Scientist: This site on a bacterial protein-tyrosine-phosphatase mixes greasy helical surface with polar and charged side chains, many of them acidic. How does a minibinder cover the one while satisfying the other?

The target is: MIKVLFICHGNICRSTMAEYVMKHLVKQSGIESDFFIDSAGTSNEEHGNPVHRGTQKKLRKEGIPCGNHRARKMCREEYAAFDYIICMERYNIQNIMRIIGNDPEHKVQRLLDYTNRPRDIADPWYTGNFDETFDDVMEGCQAFLSYLMEHLQ

The starting binder is: QSKKDKKIDKQINELWTIMQKLYQEIRKSKGNKKKQEALLKEMIKYYKQAKKLAKKSKSKKAKIMLKFIEVFLKFAEKAVQ

Modelled complex:
Amino acid sequence: MIKVLFICHGNICRSTMAEYVMKHLVKQSGIESDFFIDSAGTSNEEHGNPVHRGTQKKLRKEGIPCGNHRARKMCREEYAAFDYIICMERYNIQNIMRIIGNDPEHKVQRLLDYTNRPRDIADPWYTGNFDETFDDVMEGCQAFLSYLMEHLQ
Amino acid sequence: QSKKDKKIDKQINELWTIMQKLYQEIRKSKGNKKKQEALLKEMIKYYKQAKKLAKKSKSKKAKIMLKFIEVFLKFAEKAVQ
Repeated sequence: MIKVLFICHGNICRSTMAEYVMKHLVKQSGIESDFFIDSAGTSNEEHGNPVHRGTQKKLRKEGIPCGNHRARKMCREEYAAFDYIICMERYNIQNIMRIIGNDPEHKVQRLLDYTNRPRDIADPWYTGNFDETFDDVMEGCQAFLSYLMEHLQ
Repeated sequence: QSKKDKKIDKQINELWTIMQKLYQEIRKSKGNKKKQEALLKEMIKYYKQAKKLAKKSKSKKAKIMLKFIEVFLKFAEKAVQ
């Protein structure tokens, strides 16, 4: 089983979008049972809040089911629980390092680091652009799945 | 897994990468339906190549990658509509 944790700041926009995009892709491809996929934040600012309406609307427009995820901050103990801890931006990585101490197993990367154009995913909470965020998340999830298929038995 | 199957897996993964780039170009071409349709036609060409390669392989990985390719093609088709 491959255990994936998506991380952003508030855990209502980017990381939840990545969670549901990834869940949909593995389900539609018949390998859902090989994955455990979740998301969390680097902050408690949105604790207990549902997926942002902008993310919900975008996922619905793309035909991707959105579940009942509630925002939460990642805890230190989750480092051992996941194989991949995938951030949306460099600032998320900096904050995760404060939570986990270090990353000796090299689990922490940005989602778009799996692409040939490594970069941050802009926060649609500030940009208002959920379309751009979705395209970035889809690009990253595609590249991450390509990486997994090449590196797994 | 045979050396033949590993080579086929690599070839399908390369086609998937090309199709990913075409998909992103389709999304960036909103409002230019003629360009979107041309890009989709290219995606379909690469899909057919991947499907032919997958038929030559007993690899579970090749079959899974073909399913991913089919999912992304559906997203591309919807974006062109």

Colleague: It uses two helices. Helix 1 runs along target D135 to E150, while helix 3 covers target L25, I31 and M149. Every structure and binding outcome here is a computed prediction, not a measurement. Each binder mutant is built on and compared with the reference, the best design so far.

Scientist: Is the mutant with R to E at position 27, I to N at 64 and K to S at 67 a stronger binder?

Colleague: No, it's predicted to be far weaker, with no reliable pose. Binder R27 pairs with target E62 and D135, which glutamate would probably repel. Asparagine also puts a polar group where binder I64 meets target I31 and M149, and serine shortens the reach to target S29.

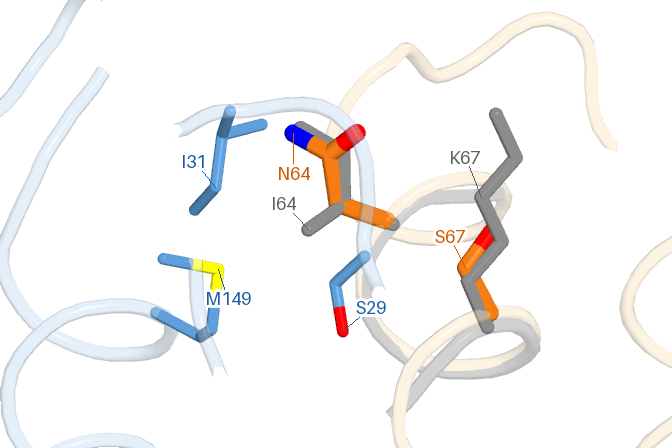
I to N at 64 and K to S at 67, overlaid on the earlier pose near target S29, I31 and M149, with old side chains gray, new ones orange and target residues blue. Only one of the repeated predictions is pictured each time, with dashes for its possible hydrogen bonds; the text goes by what most predictions agree on, which may be fewer bonds.

Scientist: Evaluate K to L at position 61, F to I at 68 and V to T at 71: better, worse or equivalent?

Colleague: Far worse, as modelled, and the placement is uncertain. Leucine cannot reproduce binder K61's hydrogen bonds to the backbone of target M149 and L152. Losing binder F68's broad hydrophobic contact, or altering V71 against target Q28, may contribute.

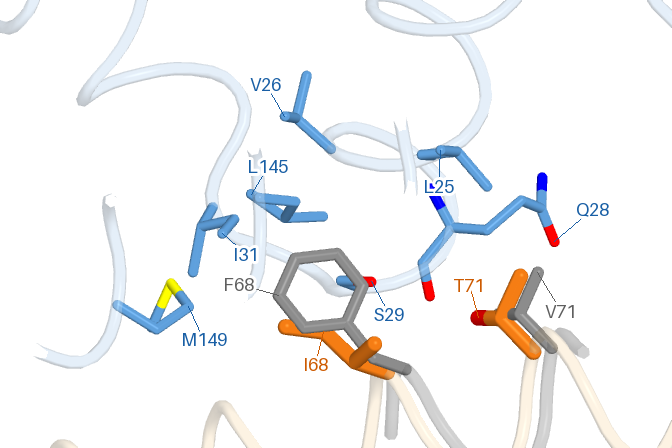
F to I at 68 and V to T at 71, near target L25, Q28 and M149.

Scientist: Rate Y to E at position 23 with R to Y at 27: helps, hurts or neutral?

Colleague: It hurts badly in the prediction, leaving no dependable pose. Glutamate replaces a ring resting on target M138, and tyrosine cannot form binder R27's salt bridges. Either could be responsible.

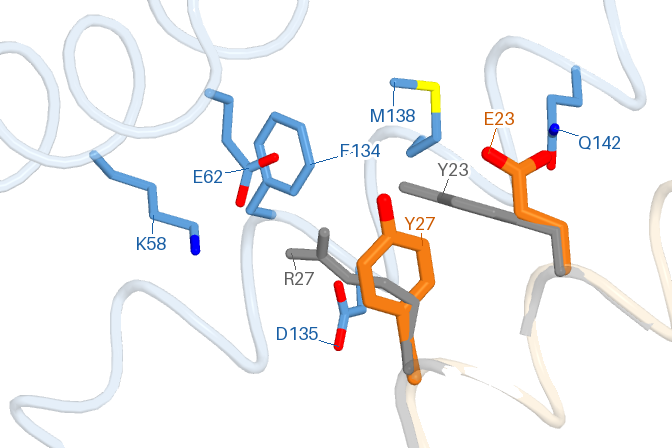
Y to E at 23 and R to Y at 27, overlaid on the earlier pose near target E62, D135 and M138.

Scientist: Give a verdict on R to Q at position 27, F to H at 68 and V to I at 71: tighter, looser or the same?

Colleague: Much looser is the prediction, without a settled pose. Glutamine removes the charge facing target E62 and D135, while histidine may be too polar for target L25 and L145. The isoleucine's effect can't be separated out.

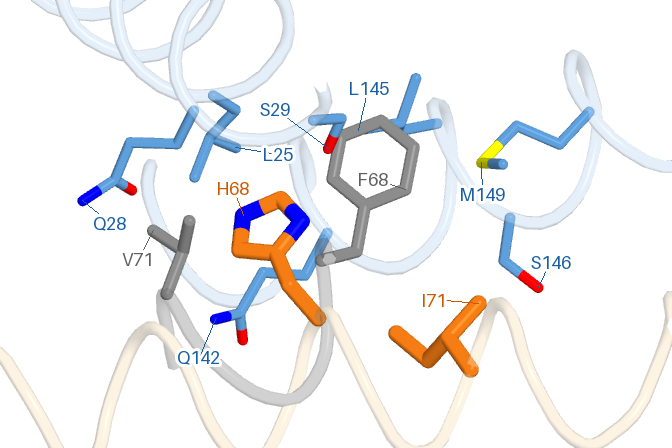
F to H at 68 and V to I at 71, near target L25, Q28 and L145.

Scientist: Does Q to E at position 20 with F to Y at 72 make a stronger binder?

Colleague: No, it's computed to be far weaker, and it docks differently. Both original residues touch target Q142, and binder F72 also meets target L25 and M138. Now the glutamate has no steady partner and the tyrosine lies against target M1. Perhaps the original site accommodates the added charge or hydroxyl poorly.

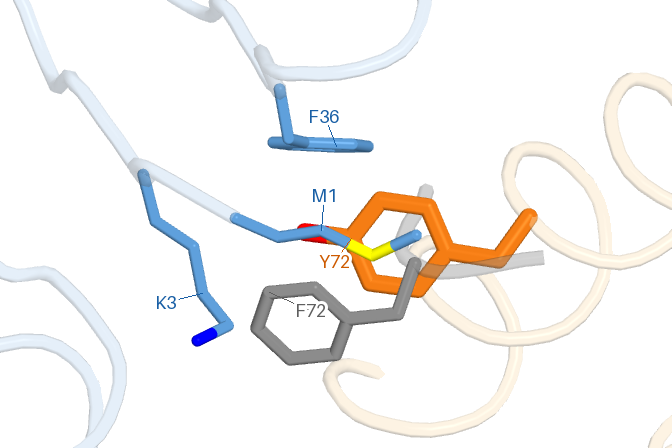
F to Y at 72 near target M1, K3 and F36, with the old binder overlaid on the new pose.

Scientist: Is I to L at position 64 with V to R at 71 better, worse or equivalent?

Colleague: Far worse by prediction, with no trustworthy placement. Leucine reshapes the side chain facing target I31 and M149, and arginine may be too bulky where valine meets target Q28.

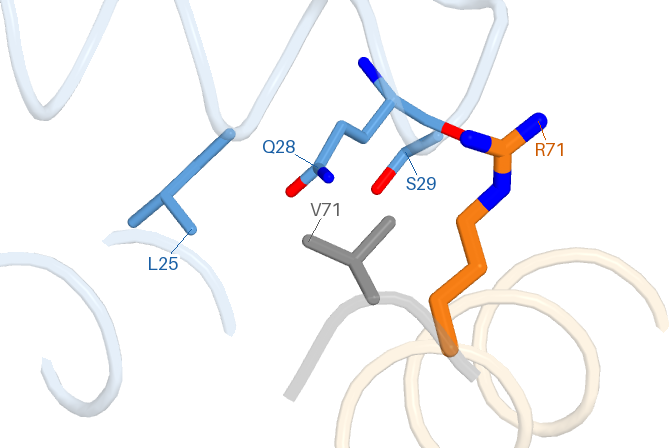
V to R at 71, near target L25, Q28 and S29.

Scientist: Rate Y to F at position 23, K to R at 60 and F to L at 68.

Colleague: They're predicted to help, and this becomes the reference. Binder R60 forms a salt bridge with target D34, where lysine has no steady contact. Binder F23 keeps target M138, while L68 retains only target S29, and helix 1 rearranges its contacts around target S146. The new bridge plausibly offsets the lost packing, though no mutation is isolated.

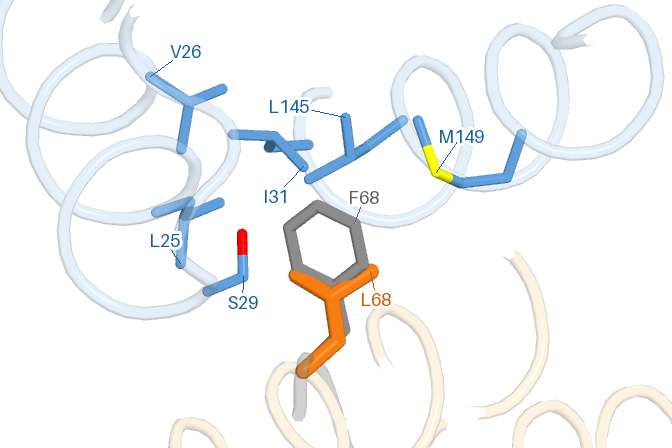
F to L at 68, near target L25, S29, L145 and M149.

Scientist: Your verdict on Q to N at position 24, I to V at 64 and V to Q at 71?

Colleague: Far looser, as computed. The shorter binder N24 only grazes target E139, though V64 still meets target I31 and M149. Binder position 71 trades packing on target Q28 for a hydrogen bond to target H24, which binder F75 stops touching. That bond may not repay the losses.

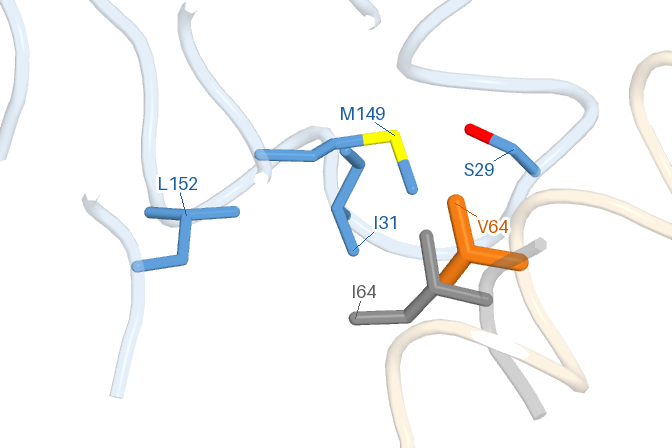
I to V at 64, near target I31 and M149.

Scientist: Is the mutant with W to M at position 16 and T to K at 17 stronger?

Colleague: Yes, predicted stronger, and both mutations carry forward. Methionine rests against target S146, replacing tryptophan's hydrogen bond, and binder N13 gains hydrogen bonds there. Binder position 17, previously unengaged, now touches target S146 and pairs with target E150, so charge complementarity probably contributes.

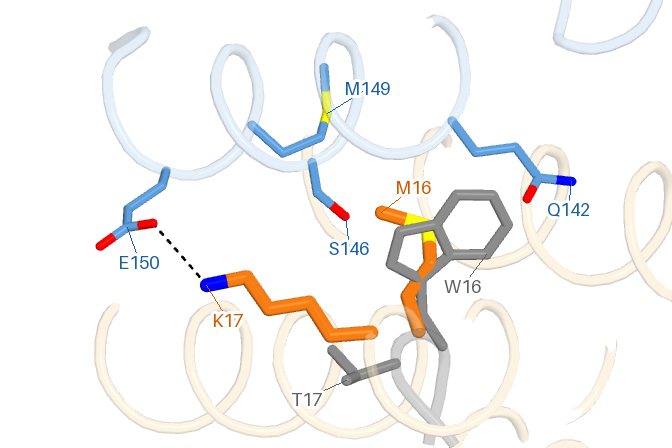
W to M at 16 and T to K at 17, near target S146 and E150.

Scientist: Evaluate K to Q at position 17, K to I at 61 and V to S at 71.

Colleague: A far worse predicted binder, with no clear pose. Glutamine cannot keep the salt bridge to target E150, isoleucine's side chain cannot hydrogen-bond to the target backbone, and serine offers target Q28 less surface. The losses may add up.

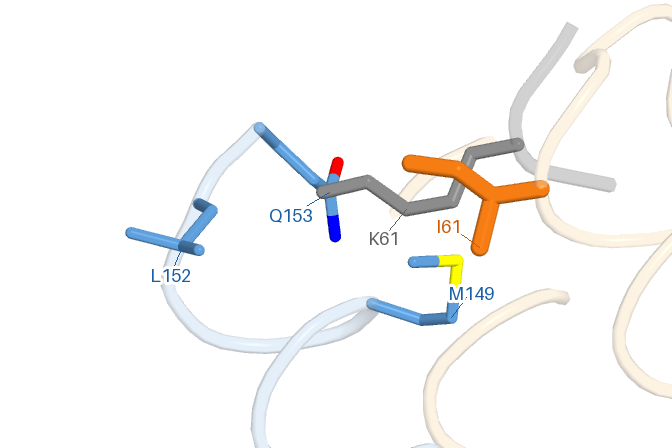
K to I at 61, near target M149, L152 and Q153.

Scientist: Do I to A at position 64, L to F at 68 and F to L at 75 help, hurt or neither?

Colleague: They're expected to hurt greatly. Binder F68 packs broadly again, but A64 scarcely reaches target I31 and M149, and L75 keeps target M138 while losing target H24 and I64. Bulk in the middle apparently cannot compensate for shrinking both flanks.

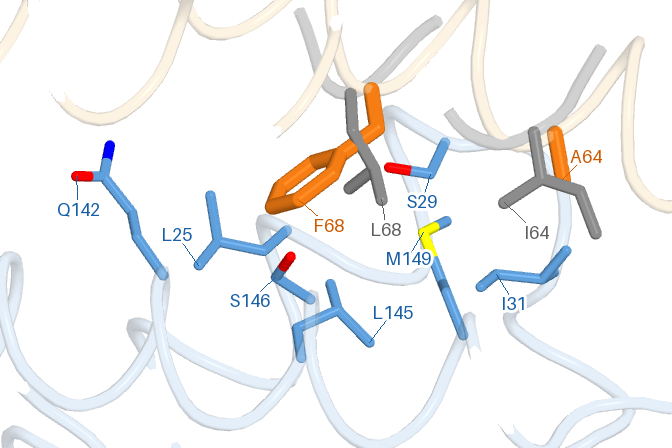
L to F at 68 and I to A at 64, near target L25, I31 and M149.

Scientist: K to A at position 28 with E to A at 37: tighter, looser or the same?

Colleague: Looser, the prediction says. Binder K28 sits near the like-charged target R117, so removing it looks attractive, and binder E37, on helix 2, has no steady target contact. Neither alanine engages the target. Binder N13 and Q20 lose hydrogen bonds, but the local contacts don't explain why.

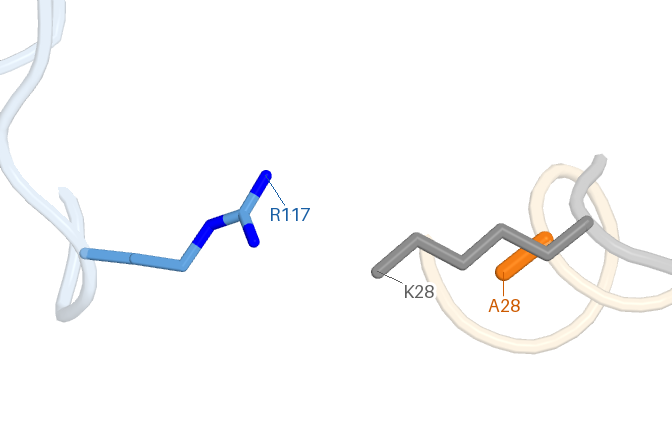
K to A at 28, near target R117.

Scientist: Does K to D at position 17 with L to Q at 68 strengthen binding?

Colleague: No, modelled binding is far weaker, and the pose is unresolved. Aspartate would likely repel target E150. Glutamine brings a polar amide where the reference's L68 touches target S29, L145 and M149.

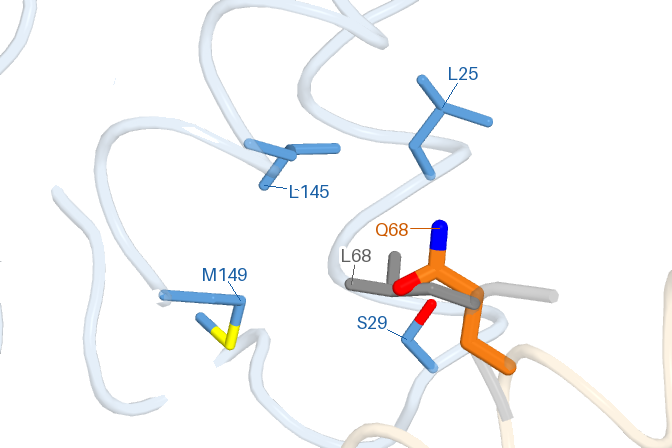
L to Q at 68, overlaid on the earlier pose near target S29, L145 and M149.

Scientist: Evaluate R to H at position 60 with M to V at 65.

Colleague: Much worse, as computed. Valine still touches target M149, but histidine, shorter and mostly neutral, loses the bridge to target D34. Binder N13 and Q20 also lose hydrogen bonds, so the bridge may be only part of the cost.

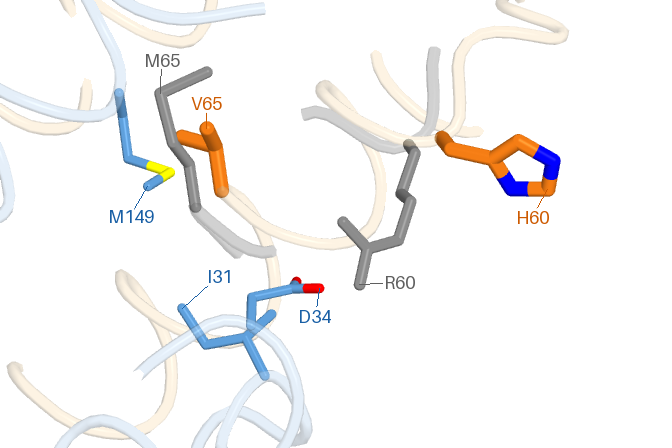
R to H at 60 and M to V at 65, near target I31, D34 and M149.

Scientist: Rate N to L at position 13 with K to R at 17.

Colleague: It helps in the prediction and becomes the reference. Leucine exchanges asparagine's hydrogen bonds to target S146 for packing against target S146 and E150. Arginine preserves the bridge to target E150, while binder L68 loses target L145. Better coverage by helix 1 may explain the gain, but either mutation could drive it.

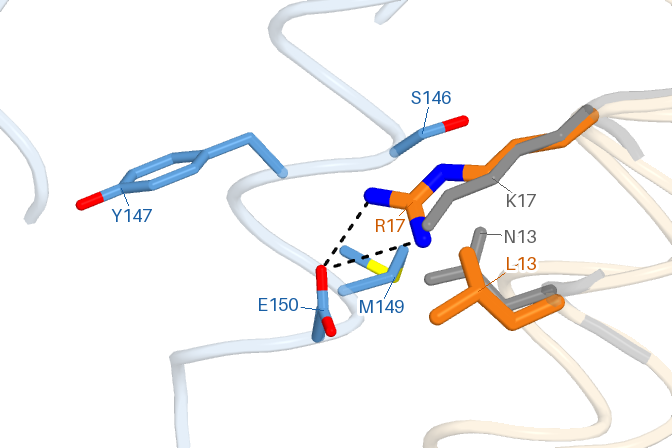
N to L at 13 and K to R at 17, near target S146 and E150.

Scientist: Your verdict on K to R at position 6, Y to L at 47 and F to A at 72?

Colleague: Far looser by prediction, with no convincing pose. Alanine deletes the ring lying against target L25 and Q142. Binder positions 6 and 47 have no steady target contact in the reference, though they could affect the binder's fold.

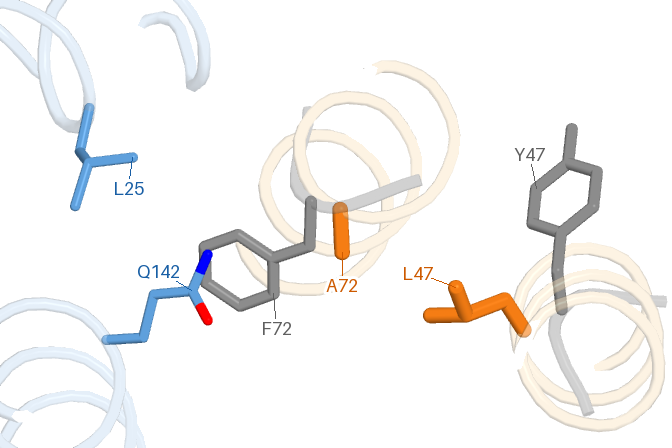
F to A at 72 and Y to L at 47, with target L25 and Q142.

Scientist: Is the mutant with R to K at position 17, F to Y at 23 and K to R at 78 stronger?

Colleague: No, it's predicted to bind about as well, so the reference stays. Binder K17 still pairs with target E150, and Y23 keeps target M138 and Q142. Binder R78 retains the hydrogen bond to target K61's backbone, while the one to target E62 becomes packing. Similar chemistry seems to do similar work.

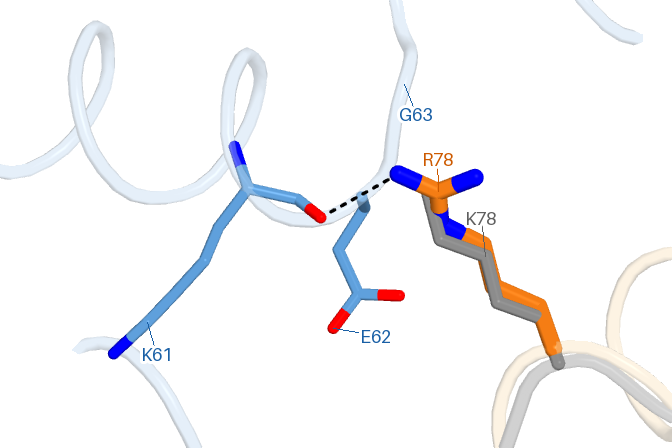
K to R at 78, near target K61, E62 and G63.

Scientist: Which design comes out best overall?

Colleague: The one carrying L13, M16, R17, F23, R60 and L68. It's predicted to be far better than the start, with a confidently modelled interface.

Its sequence is: QSKKDKKIDKQILELMRIMQKLFQEIRKSKGNKKKQEALLKEMIKYYKQAKKLAKKSKSRKAKIMLKLIEVFLKFAEKAVQ

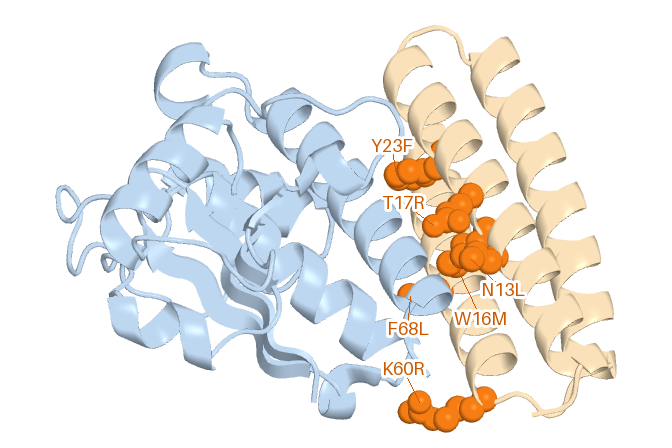
The final complex, with the target pale blue, the binder pale orange and side chains that differ from the start as orange spheres.

Scientist: So what does this target want from a binder?

Colleague: The mutations come in groups, so individual preferences are inferences. The predictions favor long positive side chains facing the target's acids: binder R or K at 17 for target E150, R27 for target E62 and D135, and R60 for target D34. Binder Q20, K61 and K78 supply hydrogen bonds to the target backbone.

They also favor a hydrophobic face: binder L13, M16 and an aromatic ring at 23 on helix 1, with I64, M65, L68, V71, F72 and F75 on helix 3. They argue against acids at binder positions 17 and 27, polar replacements at 64, 68 and 71, greasy ones at 61, and smaller side chains at 64, 72 and 75.